# Mutating a minibinder against tRNA-(guanine-N1)-methyltransferase

The target is a bacterial tRNA-(guanine-N1)-methyltransferase.

Target sequence: MSMILKTGQVTYNLGPLARLPHGEGRTFQIGTHSIAVFRTRNDELYATQAACPHKGGPLADGLVGDGKVVCPLHSYKFQLATGASIGNTCAALETYPITLSPDGDILLSLDA

Starting binder sequence: MTVEEFRKMPFLNQLIILKELQRNDPDNFLELLDYQAHEFIREMDPTLELAYVKRIIRKMVKLV

Predicted starting complex, target first:
């Protein structure tokens, strides 16, 4: 695992974006973190906690649209950019900075 | 099951019913799957393709 310390964050290379289909998510385990990474149909990337804060539904398997994800168990909806819950009192999702490397790999930043 | 009966159920119950119908009444399954997919498109993102939404719902059904 390659680590670069910068203002309290470590950047992880999660592999090629090409392995993540448009409109879908995938769960990554990074140390103690379980992270859902989403690729929207418009090629936007988002990273959130993997488990829905309601009852642990696997967010990576949810429906993605209009910058939102729907948890597959109880249909709780969250804004991907901010983690904010929509239309309910559920706790917000933890979100993480994510971008692409020049080589097309997914780069995720976690706090050290 | 009718669409009217189905739409009144909580979401988790809708997925459970779809799972049972997939084996026991495939025509009713397809009817209700189509209904639920159109509801997601209307409520979430009208630009979503029906096939994509149905594929994701089928994945959700497998979780229950």
């Amino acid at each position: 695992m390659s680590m670069i310390l910068k203002t309290g964050q470590v950047t992880y290379n999660l592999g090629p974006l090409a392995r993540l289909p448009h409109g879908e998510g995938r769960t990554f385990q990074i140390g103690t973190h379980s992270i859902a990474v989403f690729r929207t149909r418009n090629d936007e990337l988002y990273a959130t906690q993997a488990a829905c804060p309601h009852k642990g539904g696997p967010l990576a398997d949810g429906l993605v649209g209009d910058g939102k994800v729907v948890c597959p168990l109880h249909s709780y909806k969250f804004q991907l950019a901010t983690g904010a819950s929509i239309g309910n009192t559920c706790a917000a999702l933890e979100t993480y900075p994510i971008t692409l490397s020049p080589d097309g790999d997914i780069l995720l930043s976690l706090d050290a | 099951m009718t669409v009217e009966e189905f739409r009144k159920m909580p979401f988790l119950n809708q997925l459970i019913i779809l799972k049972e119908l997939q084996r026991n009444d495939p025509d009713n399954f397809l009817e209700l799957l189509d209904y639920q997919a159109h509801e997601f498109i209307r409520e979430m993102d009208p630009t979503l393709e029906l096939a994509y939404v149905k594929r994701i719902i089928r994945k959700m059904v497998k979780l229950v």

Every structure and binding outcome here is computed rather than measured.

## Step 1: Leu63 to Ser

Against the starting binder, our first working design, Leu63 to Ser is predicted to bind far more weakly. The binder's Leu63, in helix 4, rests against the target's loop residues Pro58 and Pro72. The mutant cannot be placed reliably on the target, but serine is probably too short and polar to cover those nonpolar rings. Leucine stays.

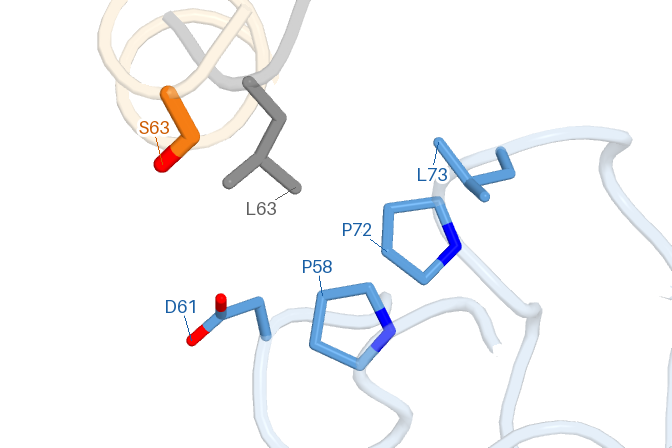
Binder Leu63 to Ser near target Pro58 and Pro72, with the old side chain gray, the new one orange and target residues blue. These views use one predicted model apiece and draw its polar contacts as dashes; only those that persist from model to model count as bonds in the text.

## Step 2: Phe11 to Glu and Arg55 to Lys

If you mutate Phe11 to Glu and Arg55 to Lys, predicted binding drops sharply. In the working design, Phe11 of helix 2 lies against target Leu73, His74 and Ser75, while Arg55 of helix 4 forms a salt bridge with target Glu24. No dependable complex emerges for the mutant. Replacing a packed ring with a charge looks the harsher change, but the two effects cannot be separated, and neither mutation is kept.

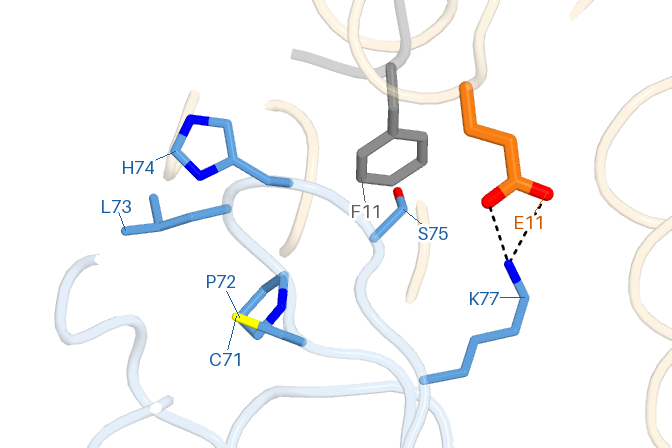
Binder Phe11 to Glu beside target Leu73, His74 and Ser75.

## Step 3: Tyr52 to Glu

With Tyr52 to Glu in place, the binder is expected to bind much worse. Tyr52, in helix 4, hydrogen-bonds to the backbone of target Gly23 and Val64 and packs against target Gly23 and Leu63. The mutant's position is uncertain, but glutamate has neither the ring nor the hydroxyl donor, which may explain the loss. Tyrosine remains.

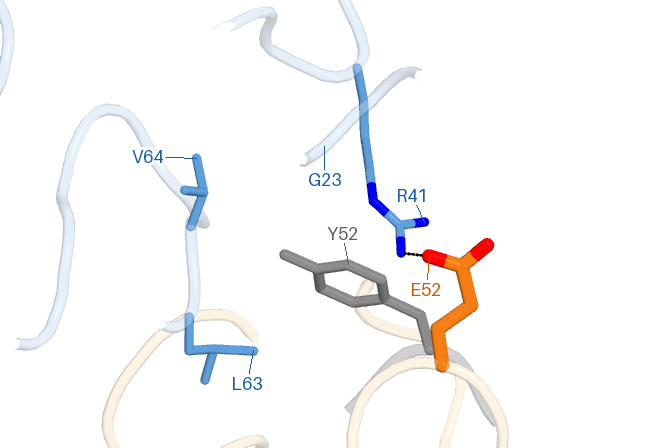
Binder Tyr52 to Glu with target Gly23, Leu63 and Val64.

## Step 4: Met44 to His

Compared with the working design, Met44 to His gives far weaker modelled binding. Met44, in helix 3, touches Gly65, Lys68, Val70 and Lys77 on the target's strands and makes a backbone hydrogen bond to Lys68. Histidine yields no trustworthy arrangement. Its rigid, polar ring may fit poorly where flexible methionine lies, and it is not retained.

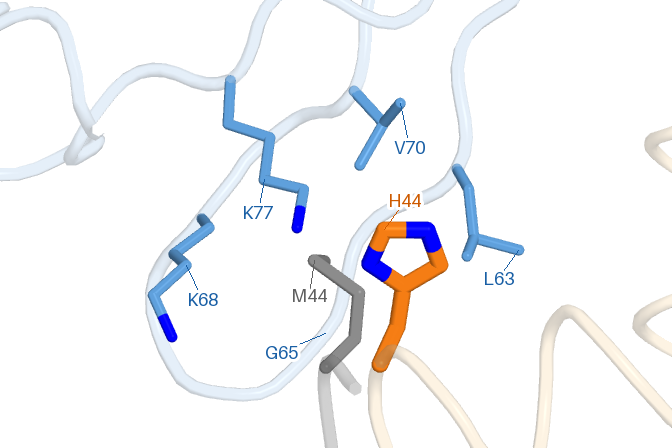
Binder Met44 to His among target Gly65, Lys68, Val70 and Lys77.

## Step 5: Phe11 to Thr

Change Phe11 to Thr, and predicted binding goes down. Threonine still touches target Ser75 but no longer reaches Leu73 or His74, suggesting that this loop needs a larger side chain to cover it. Elsewhere, binder Phe40 loses target Val70, and the contact with target Gly62 passes from binder Met60 to Ile56. Phenylalanine is kept.

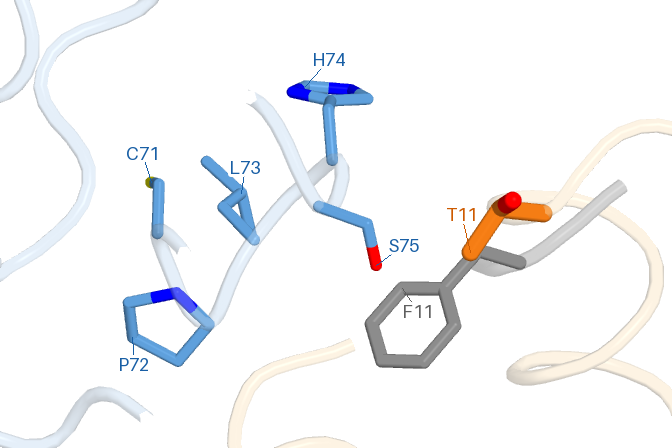
Binder Phe11 to Thr next to target Leu73, His74 and Ser75.

## Step 6: Glu49 to Gln

Carrying Glu49 to Gln, the binder is predicted to hold the target much less well. Glu49 sits in a binder loop and forms a salt bridge with target Arg41. Glutamine is nearly the same size but neutral, so the lost charge is a plausible cause, although the mutant's complex is too uncertain to confirm it. Glutamate stays.

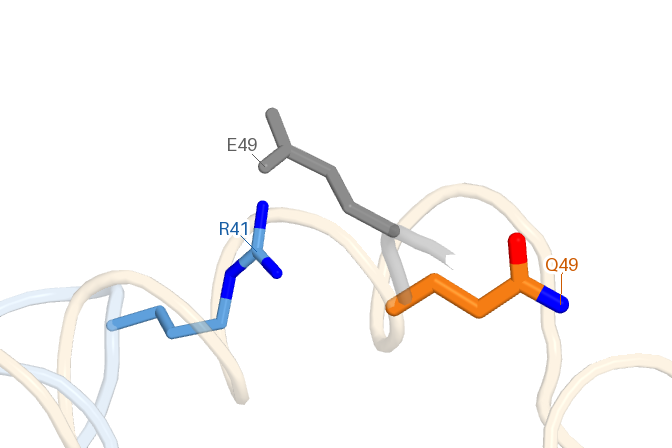
Binder Glu49 to Gln near target Arg41, with the variant overlaid on the earlier design's pose.

## Step 7: Met44 to Ser and Asp45 to Gln

Next to the working design, Met44 to Ser with Asp45 to Gln is computed to bind far more weakly. Binder Asp45, in the loop after helix 3, touches target Gly65 and Asp66 and hydrogen-bonds to the latter's backbone. Glutamine could disturb that geometry, while serine could give up Met44's packing against target Val70. With paired mutations and no reliable placement, the cause remains open. Both are set aside.

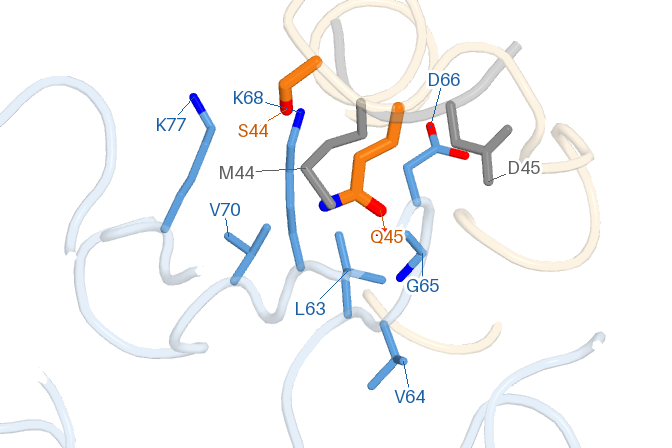
Binder Met44 to Ser and Asp45 to Gln with target Gly65, Asp66, Lys68 and Val70.

## Step 8: Tyr52 to Trp

If you mutate Tyr52 to Trp, modelled binding falls steeply. Tryptophan still touches target Gly23, but the backbone hydrogen bonds and the packing against target Leu63 disappear. A new contact between binder Leu48 and target Arg41 does not compensate. An aromatic ring alone seems insufficient here, and tyrosine stays.

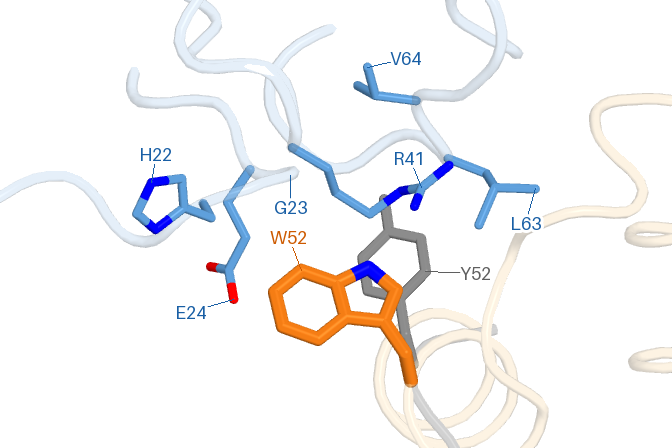
Binder Tyr52 to Trp beside target Gly23, Arg41, Leu63 and Val64.

## Step 9: Val53 to Trp

With Val53 to Trp, expected binding is much worse. Val53, in helix 4, meets target Leu63, which binder Phe40, Tyr52 and Ile56 also surround. The mutant has no well-defined bound position; most likely the bulky indole overcrowds this cluster. Valine is retained.

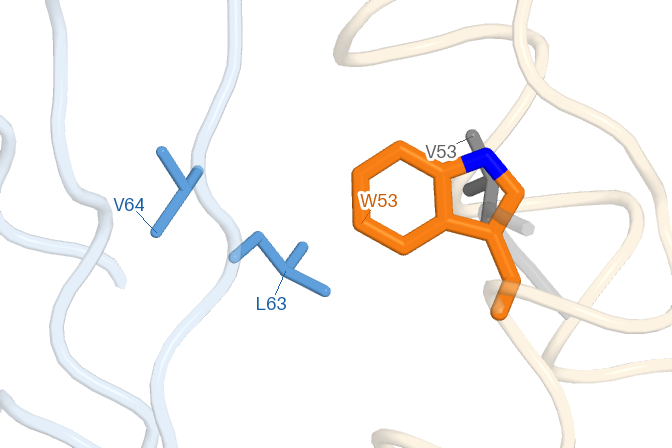
Binder Val53 to Trp near target Leu63 and Val64.

## Step 10: Tyr52 to Leu

Relative to the working design, Tyr52 to Leu is far weaker in predicted binding. Leucine is hydrophobic, which should suit target Leu63, but its side chain cannot hydrogen-bond to the backbone of target Gly23 or Val64. Its contacts are unresolved, yet the result suggests that hydrophobicity alone cannot replace tyrosine. The mutation is dropped.

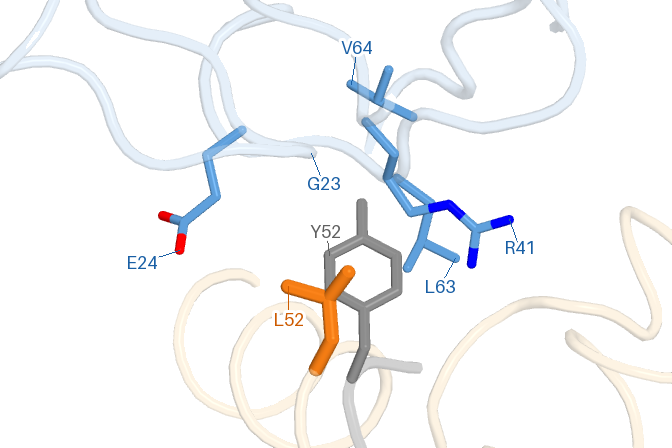
Binder Tyr52 to Leu with target Gly23, Leu63 and Val64.

## Step 11: Leu63 to Phe

Mutate the binder's Leu63 to Phe, and computed binding goes down a long way. The ring keeps target Pro58 and Pro72 and adds Asp61. In helix 2, however, binder Phe11 loses target Leu73 and His74, and binder Leu12 also loses His74. The extra bulk may shift how the binder sits, so that a local gain costs packing elsewhere. Leucine remains.

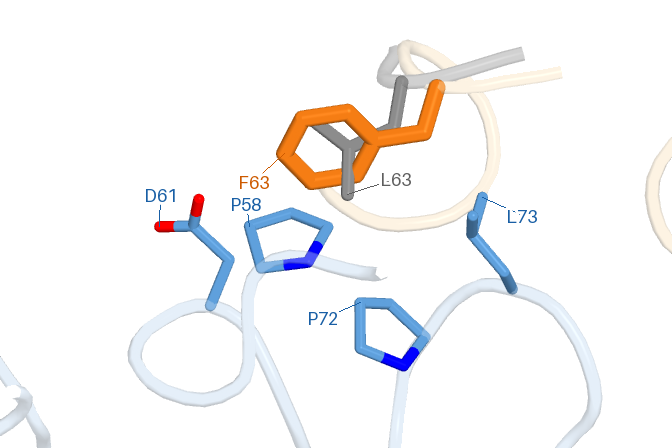
Binder Leu63 to Phe beside target Pro58, Asp61, Pro72 and Leu73.

## Step 12: Ile56 to Asp

With Ile56 to Asp in place, the design is predicted to bind far worse. Ile56 belongs to the face of helix 4 that covers target Leu63. The mutant gives no credible complex, probably because burying a carboxylate against leucine strips away its water without supplying a polar partner. Isoleucine stays.

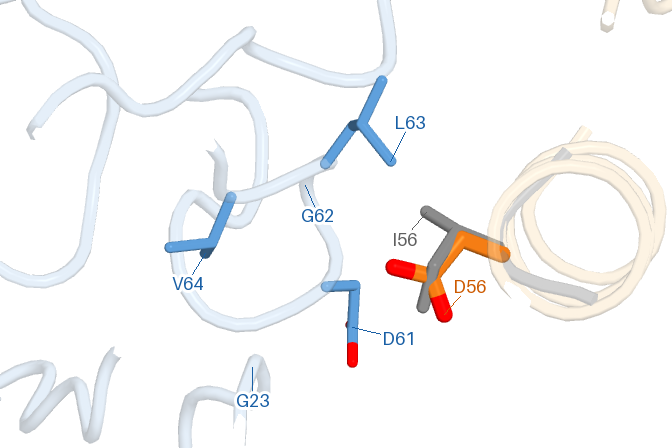
Binder Ile56 to Asp near target Gly62, Leu63 and Val64.

## Step 13: Leu12 to Phe

Against the working design, Leu12 to Phe gives stronger predicted binding. This helix 2 position touches target His74 both before and after, so no new partner explains the gain. A broad, flat phenyl ring may simply fit against histidine better than branched leucine does. Phe12 joins the working design.

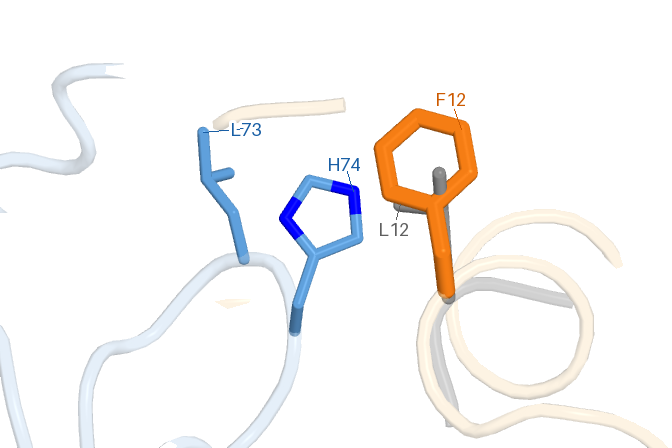
Binder Leu12 to Phe next to target Leu73 and His74.

## Step 14: Tyr52 to Ser

If you now change Tyr52 to Ser, expected binding drops heavily. Serine keeps a hydroxyl, but probably holds it too close to the helix to reach the backbone of target Gly23 and Val64, and it has no ring to cover target Leu63. The mutant cannot be positioned with any certainty, and Tyr52 is kept.

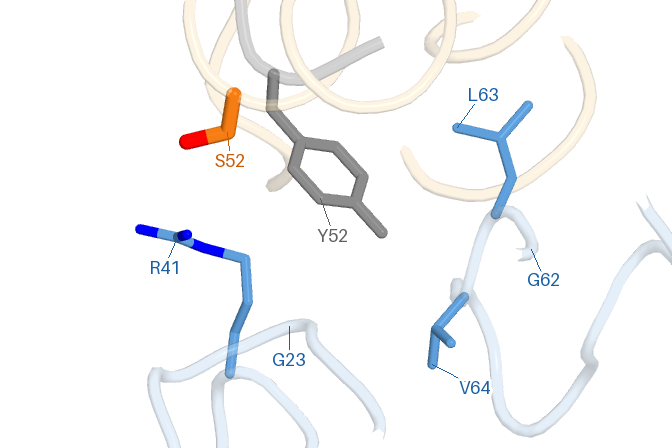
Binder Tyr52 to Ser beside target Gly23, Leu63 and Val64.

## Step 15: Gln14 to Lys and Lys59 to Arg

With Gln14 to Lys and Lys59 to Arg together, the binder is predicted to bind better. In the current working design, Lys59 of helix 4 touches target Asp61 and forms a salt bridge with it. Arginine still touches Asp61 but bridges to target Glu24, perhaps helped by its long reach and broad guanidinium group. Binder Met44 meanwhile loses a contact with target Leu63.

Position 14, in helix 2, makes no persistent target contact with either side chain. Arg59 is therefore the likelier contributor, but no variant isolates it. Both mutations are carried forward.

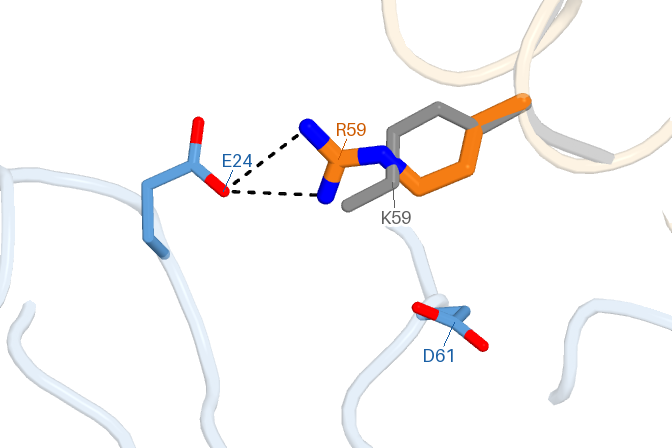
Binder Lys59 to Arg with target Glu24 and Asp61.

## Step 16: Tyr52 to Arg and Leu63 to Arg

Compared with the updated working design, Tyr52 to Arg plus Leu63 to Arg is modelled as a far weaker binder. Before the change, binder Tyr52 covers target Gly23 and Leu63, and binder Leu63 covers target Pro58, Pro72 and Leu73. The mutant's placement is unreliable. Either charge could be unwelcome on these largely nonpolar patches, and neither mutation is kept.

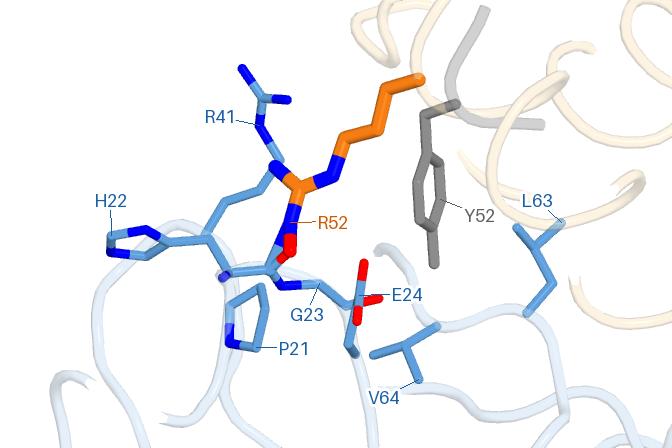
Binder Tyr52 to Arg near target Gly23, Glu24, Leu63 and Val64.

## Step 17: Met44 to Trp

Change Met44 to Trp, and predicted binding falls sharply. Tryptophan touches only target Lys77, giving up Gly65, Lys68, Val70 and the backbone hydrogen bond. Binder Phe40 also loses target Val70, although binder Leu48 gains target Leu63. The indole seems too large to let helix 3 settle against the strands, and the mutation is discarded.

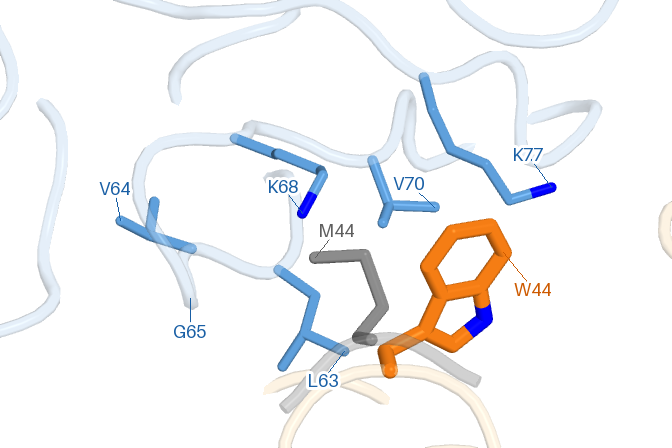
Binder Met44 to Trp among target Gly65, Lys68, Val70 and Lys77.

## Step 18: Met44 to Val

With Met44 to Val in place, the binder is expected to bind better. Valine keeps the packing against target Gly65 and Val70 and the backbone hydrogen bond to Lys68, though it no longer packs against Lys68 or Lys77. Binder Leu48 gains target Leu63, but that also happens with tryptophan, so it cannot be the whole explanation. A compact nonpolar side chain appears to fit this surface well. Val44 enters the working design.

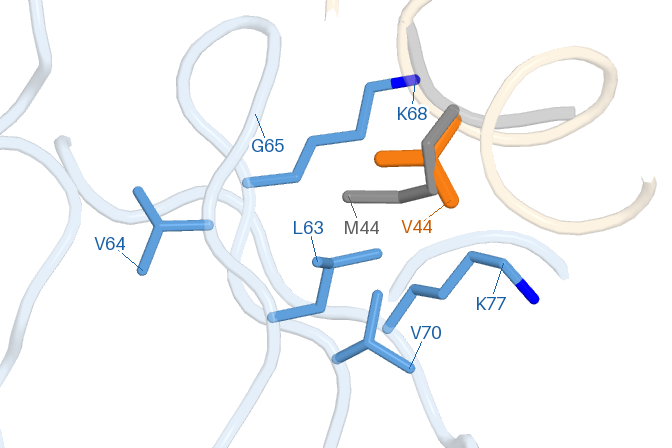
Binder Met44 to Val with target Leu63, Gly65, Lys68 and Val70.

## Step 19: Glu43 to Ile

Set against the working design, Glu43 to Ile is about equivalent in predicted binding. Either side chain at this helix 3 position only grazes target Lys68 and Lys77. Glutamate's charge apparently contributes little, despite the nearby lysines. The working design keeps Glu43.

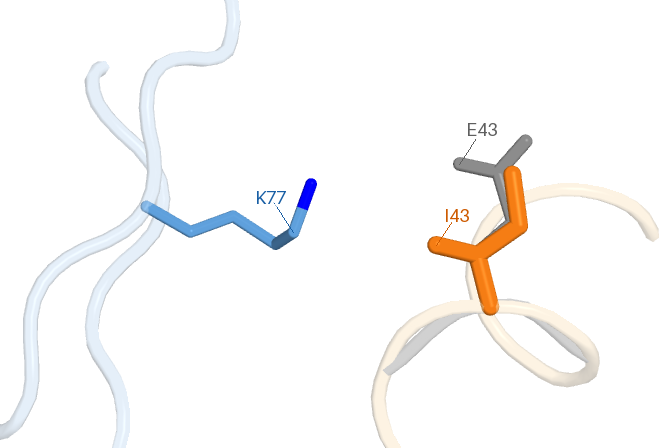
Binder Glu43 to Ile near target Lys77.

## The resulting design

The best design in the series carries Leu12 to Phe, Gln14 to Lys, Met44 to Val and Lys59 to Arg. It is predicted to bind far better than the starting binder, and its interface is modelled with confidence.

Final binder sequence: MTVEEFRKMPFFNKLIILKELQRNDPDNFLELLDYQAHEFIREVDPTLELAYVKRIIRRMVKLV

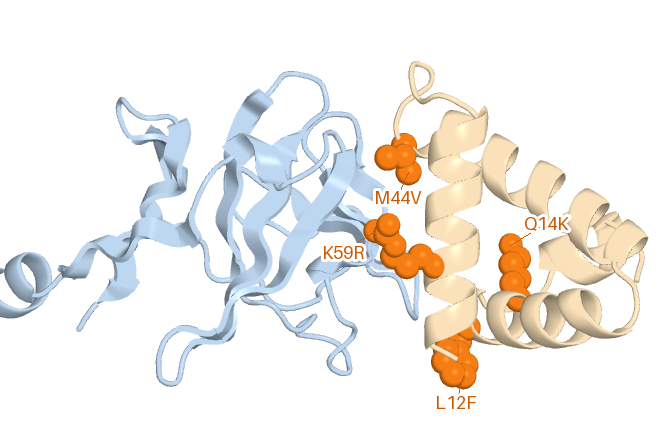
The whole final complex, with the target pale blue, the binder pale orange and the side chains that differ from the start as orange spheres.

## What this target wants from a binder

The predictions favor closely fitted nonpolar side chains over the target's strands. Binder Phe40, Leu48, Val53 and Ile56 gather around target Leu63, and compact Val44 covers target Gly65 and Val70. Binder Tyr52 adds both packing and hydrogen bonds to the target's backbone, and every replacement tried is predicted to bind far worse.

Over the target's Pro72 to Ser75 stretch, the predictions favor phenylalanine at binder positions 11 and 12, with Met60 and the binder's Leu63 covering Pro72.

Around these patches, they favor complementary charges. Binder Arg55 and Arg59 pair with target Glu24, and an acidic binder loop faces target Arg41. Glutamate is preferred to glutamine at position 49 in the starting binder, although Asp45 and Thr47 are the residues that engage Arg41 in the final complex.

The predictions argue against charged or small polar side chains at the nonpolar contacts, and against excess bulk, such as tryptophan at binder positions 44 and 53 or phenylalanine at 63.